# Substitutions in a nanobody against a DUF2750 domain protein

The target was a DUF2750 domain-containing protein from Pseudomonadota.

Target sequence: MKVNPKQIQAVLTLSPERRFEHFLKVVTDQELVWGLYHDGWAMAADDEGVPAFPLWPREEYAELNAIGEWESFTPKSISLADLMGEFLPGFQEKQMLPCIFLTPGGRGLTPTVEQLREAINAELQRY

Starting nanobody, numbered sequentially along the chain: DVQLVESGGGLVQPGGSLRLSCAASESSSSGLLSAWYRQGPGEQRELVAVIEVNGSTRYADSVKGRFTISRDNAKNMVYLLMSNLRPEDTAVYYCNRDPGSPWGQGTQVTVSS

Predicted starting complex, target first:
């Protein structure tokens, strides 16, 4: 289901914590997450320089961040199963953090892998 | 499928310098984050240096002021210039870009008098 422009603007004004809550609900409902891809995944860093993997709950939100150095990148989906079974373990192995719902000119939350895994599992239990 | 190959390691005396290289087999994207890691004898692999998508750099405290990460997008290369090397810098050095990429063979740096 597409997100209309007014919804996009409203979500973009939410605090990072509120966008994280929205991310959890959408991702567990759709069983997909989105990154940006061009011969490799787009990666950022947190304030301390730790590599951070940007994740979005919908294609439209990932697309909004395909600007500047990421202009040539396009949204690419990751199944929730692959996130939980492949990507999260890879983040731990490579000392990377997930970066949840980054916005243009803004910030995303960078929970630990364990915090994100626990939050997703808790949300899944509500269904 | 981009493979990353590390090179440039060697045996060097304390205070010496080396430049490590990380070559990608096929990619020419300028927007990718790149990082160097190292693993010393009996130690866990640790993050050493990062060059972000926008070109900003970050370093582990143990190497600040001595190591410089840089990127040449035209050659699809990432470098780690190591100066004023110390015995504790002895390790196998690896480059990597994302959680799905396998580790390469790495390149050995040995700092010994």

None of these binders was made or tested, so all structures and binding effects are computed predictions.

## CDR1 position 32

The L32N variant was predicted to bind about as well as the starting design. The binder's L32 had rested against target G40 and F73, while the polar asparagine kept only G40. A backbone hydrogen bond from framework L47 to target Q95 also disappeared. Neither loss seemed to matter much, and leucine was kept.

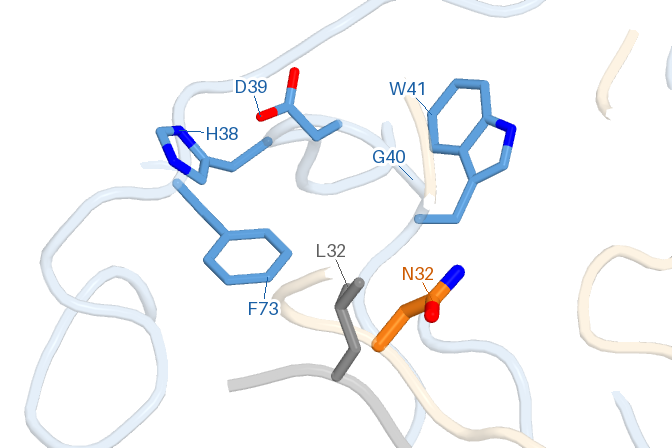
L32N beside target H38, D39, G40, W41 and F73, with the old side chain gray, the new one orange and target residues blue. Throughout, dashed lines are the polar contacts of just the one model drawn; a bond that most other predictions lack is treated as absent in the text.

## CDR3 and the hydrophobic pocket

After P99D, the binder was predicted to bind more loosely. Its P99 had sat in a pocket formed by target F53, F87, G90, F91 and M96, with a backbone hydrogen bond to target K94. The aspartate variant could not be placed reliably, so its contacts were unknown, but burying a charge among such nonpolar groups is usually costly.

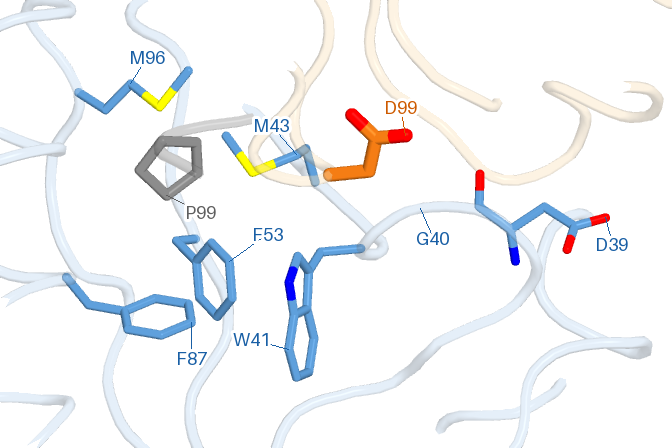
P99D, laid onto the earlier design's pose, with target D39, G40, W41, M43, F53, F87 and M96.

Predicted affinity after P99M was also reduced, and the binding geometry was again uncertain. Since methionine is nonpolar, hydrophobicity alone was evidently insufficient. Proline's compact ring, which also restrains the loop backbone, may have suited the pocket better than a long, flexible chain. P99 stayed.

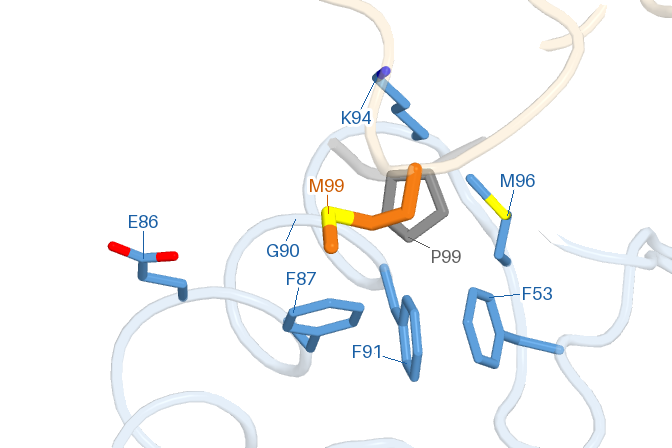
P99M with target F53, E86, F87, G90, F91, K94 and M96.

The G100I variant, set against the starting design, was a far stronger binder in the predictions. Glycine had only grazed target K94, whereas isoleucine lay against target E86 and F87, on the helix bordering the pocket. Its branched side chain probably extended the nonpolar contact made by P99. In CDR2, the binder's R58 also gained a hydrogen bond to the backbone of target E48. This variant became the best design so far.

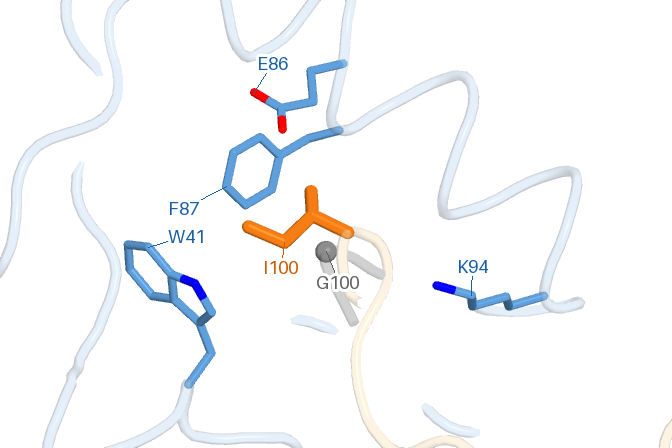
G100I with target W41, E86, F87 and K94.

## CDR2 and CDR3 at the target's strands and loops

The R58E/D98P variant was predicted to bind far worse than the best design so far. The binder's E58 still touched target G49 but lost arginine's hydrogen bond to the E48 backbone, and it put a negative charge near that acidic residue. In CDR3, P98 met target K94 and M96, giving up aspartate's contact with W41 and its backbone hydrogen bond to K94.

The binder's N96 gained a hydrogen bond to target K94, but its L33 lost target P51 and its P99 lost target G90. Charge repulsion, a distorted CDR3 or both could have been responsible. Neither substitution was kept.

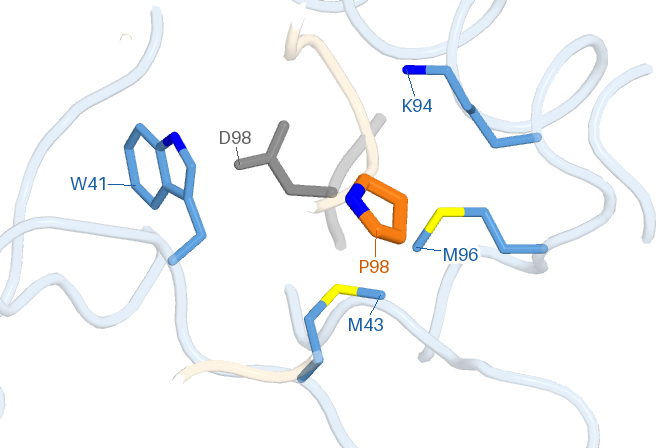
D98P with target W41, M43, K94 and M96.

After E52F/R58N, the binder was expected to bind more tightly. Its E52 had touched only target A45, while phenylalanine covered A44, A45 and P51, a nonpolar patch that plausibly suited a ring better than a carboxylate. The binder's N58 kept the hydrogen bond to the target's E48 backbone and added another to that of G49, although binder V50 lost contact with target P51. The gain could not be assigned to either substitution alone, and both joined G100I in the best design so far.

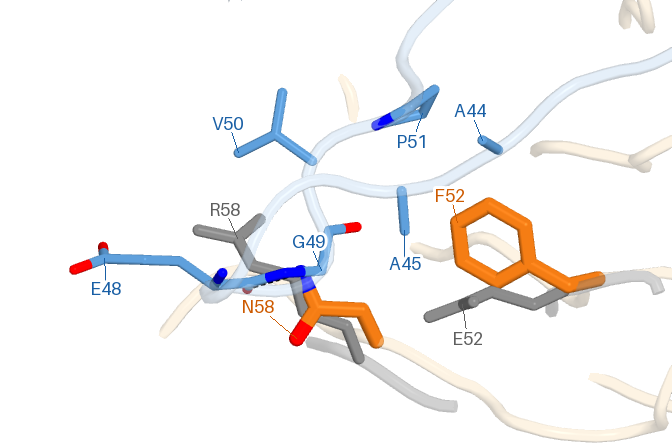
E52F and R58N with target A44, A45, E48, G49, V50 and P51.

## CDR1 and the CDR3 pocket

Predicted affinity after S29K was essentially unchanged. The binder's S29 had rested against target H38, and lysine only brushed D39 despite their opposite charges. Contacts from binder V50 to target P51 and binder N54 to target E69 appeared without evident benefit, so serine stayed.

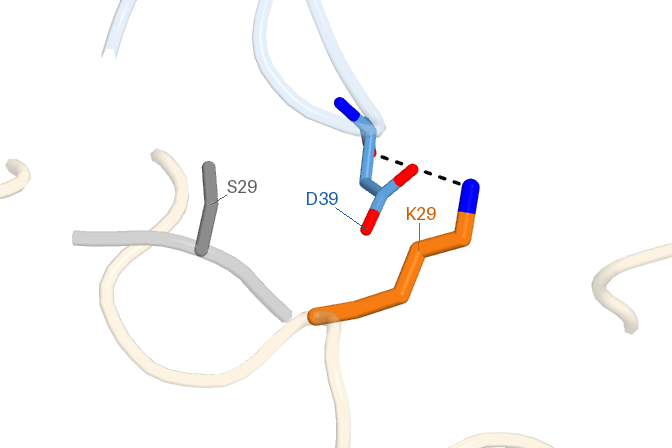
S29K near target D39, with the old binder laid onto the new pose.

The S29R/P99T variant was a far weaker binder than the best design so far, according to the model. The binder's R29 traded target H38 for a salt bridge with D39. T99, however, touched only target M43 and M96, losing the pocket's phenylalanines, G90 and the backbone hydrogen bond to K94. The binder's N58 also lost its bond to target E48. Given the earlier results at these positions, losing proline was the likelier cause, though this trial did not isolate it. Both substitutions were dropped.

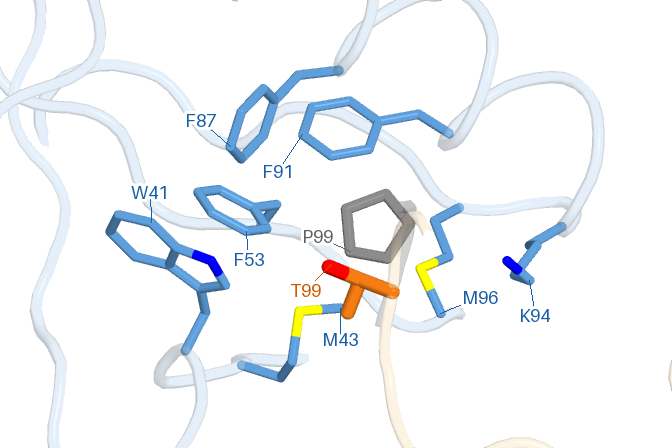
P99T with target W41, M43, F53, F87, F91, K94 and M96.

The P99N variant was predicted to bind far worse. Asparagine still reached target F53, G90 and F91, but lost F87, M96 and the backbone hydrogen bond to K94. A new hydrogen bond from binder N54 to target E69 did not compensate. Charged, nonpolar and neutral polar replacements had now all fared poorly, suggesting that proline's shape and rigidity mattered, and it was retained.

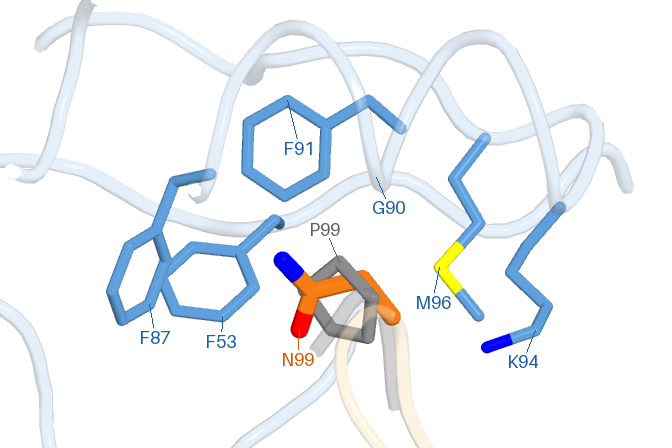
P99N with target F53, F87, G90, F91, K94 and M96.

## CDR1 along the target's loops

After G31S, the binder was expected to bind much as before. Glycine had lain loosely near target W41, A42, M43, E69, W70 and F73, and serine made no consistent contact. The hydrogen bond from binder N54 to target E69 appeared again. Glycine's glancing contacts had probably contributed little, and the substitution was not adopted.

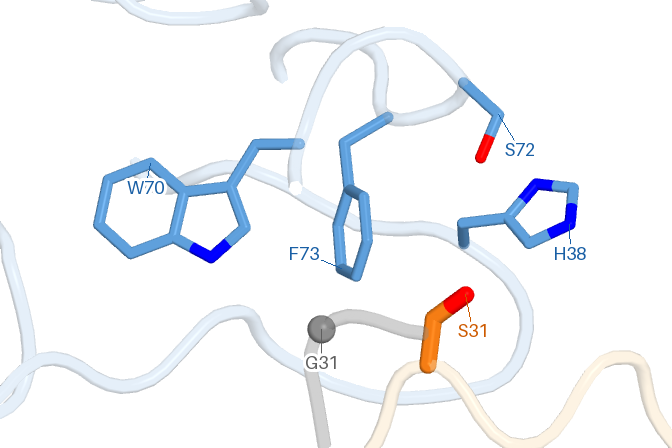
G31S with target H38, W70, S72 and F73.

Modelled affinity after L32I/L33D was about the same. In the best design so far, L32 touched target G40 and W41, whereas isoleucine touched D39 and G40. The binder's L33 had covered target M43 and P51. Aspartate gave up P51 but stayed against M43 and hydrogen-bonded to its backbone, which may have offset the lost nonpolar contact. Elsewhere, binder V50 regained target P51 and binder N58 lost its bond to target E48. The pair was not carried forward.

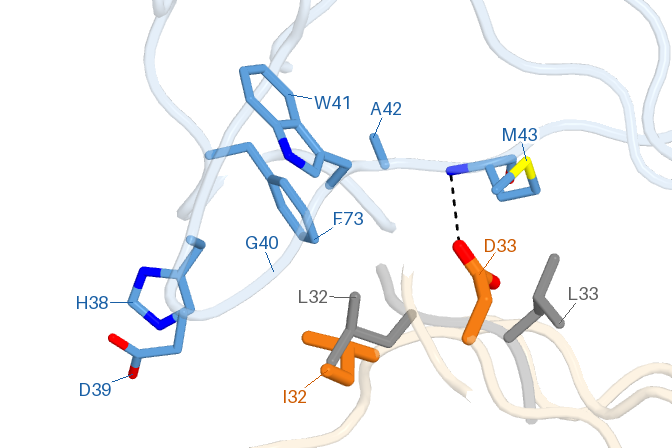
L32I and L33D with target H38, D39, G40, W41, A42, M43 and F73.

The S29G variant was computed to be equivalent to the best design so far. Removing the side chain replaced the contact with target H38 by a faint one with D39, while binder N54 took over from V53 against target E69. Serine appeared dispensable, but with nothing gained it remained.

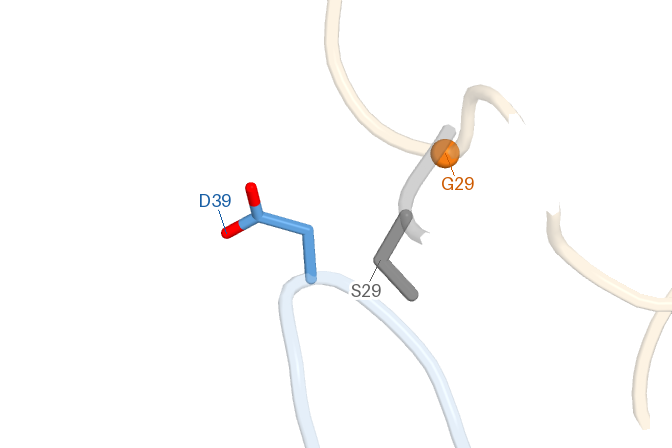
S29G near target D39, with the old binder laid onto the new pose.

## CDR3 position 101

The S101D variant was predicted to bind about equally well. Both serine and aspartate hydrogen-bonded to target K94 through the binder's backbone, which probably explained why the side chain made little difference. The added negative charge formed no salt bridge with the lysine, and S101 was kept.

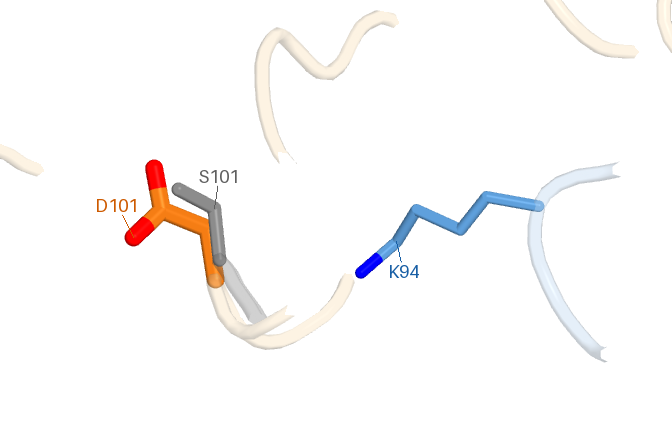
S101D beside target K94.

## CDR1 and CDR2 around target H38 to P51

After S29E/F52V, the binder was predicted to bind more loosely. Its E29 left target H38 and found no lasting partner. V52 touched only target A45, losing phenylalanine's reach to A44 and P51. Binder V50 regained target P51, but binder N58 lost its hydrogen bond to target G49. Because position 29 had tolerated lysine and glycine, the smaller side chain at 52 was the more plausible cause. Neither substitution was retained.

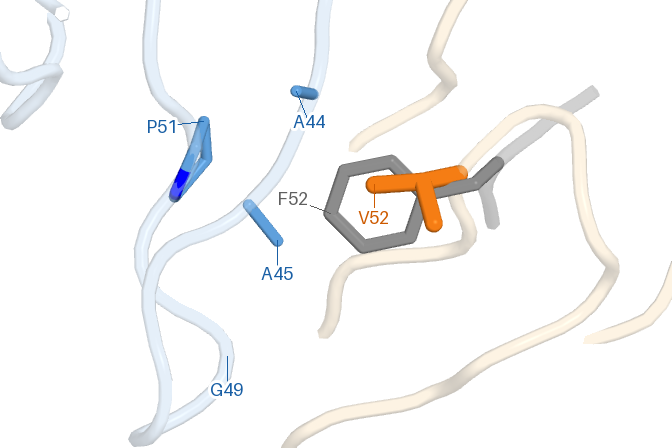
F52V with target A44, A45, G49 and P51.

Predicted affinity after S29D/L32F was little changed. The binder's D29 only skimmed target H38, and its F32 met target D39 and G40 in place of G40 and W41. Binder N54 again hydrogen-bonded to target E69. The larger ring seemed to offer no advantage along this loop, and the pair was set aside.

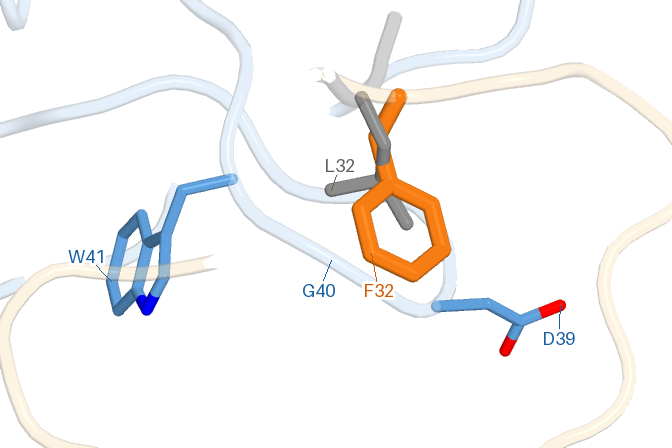
L32F with target D39, G40 and W41.

The L33F variant, compared with the best design so far, was a stronger binder in the predictions. Phenylalanine lay against target M43 and P51, as leucine had, but its broader face may have covered them more fully. The binder's F52 now reached target M43 as well, suggesting that both rings shared one nonpolar patch. Contact between binder V50 and target P51 and the hydrogen bond from binder N54 to target E69 also appeared, though both had occurred in variants that gained nothing. L33F was kept.

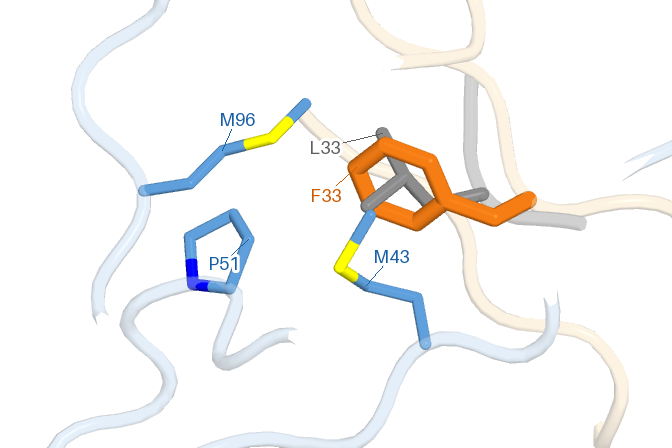
L33F with target M43, P51 and M96.

## The resulting complex

The best design overall carried L33F/E52F/R58N/G100I. It was predicted to bind far better than the starting nanobody, with a confidently modelled interface.

Final sequence: DVQLVESGGGLVQPGGSLRLSCAASESSSSGLFSAWYRQGPGEQRELVAVIFVNGSTNYADSVKGRFTISRDNAKNMVYLLMSNLRPEDTAVYYCNRDPISPWGQGTQVTVSS

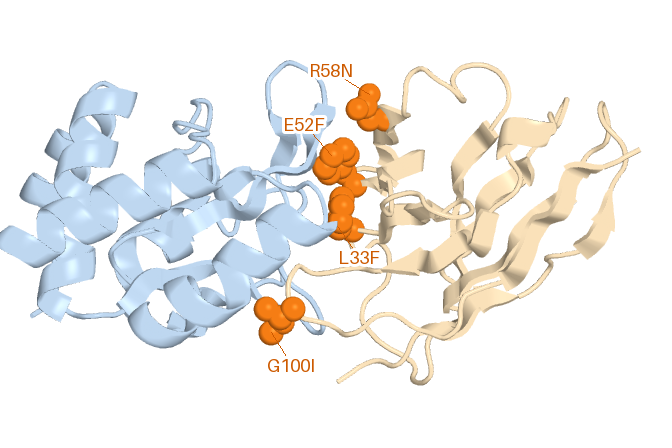
The whole final complex, with the target pale blue, the binder pale orange and side chains that differ from the start as orange spheres.

## What the target favored

The predictions favored proline at binder position 99, in the pocket of target F53, F87, G90, F91 and M96, with a branched nonpolar side chain at 100 against target E86 and F87. They also favored aromatic rings at binder positions 33 and 52 over target M43, A44, A45 and P51. At binder position 58, asparagine bonded to the backbone of target E48 and G49, although its benefit was never separated from that of F52.

Target E93, K94 and Q95 were held by the binder's CDR3 backbone at 98, 99 and 101 and by framework Y37, R45, L47 and W103. These framework residues were never varied. Binder positions 29, 31, 32 and 101 tolerated substitutions without predicted gain.

The clearest thing to avoid was replacing P99. On weaker evidence from paired substitutions, the predictions also disfavored shrinking F52, and combining an acidic residue at 58 with proline at 98.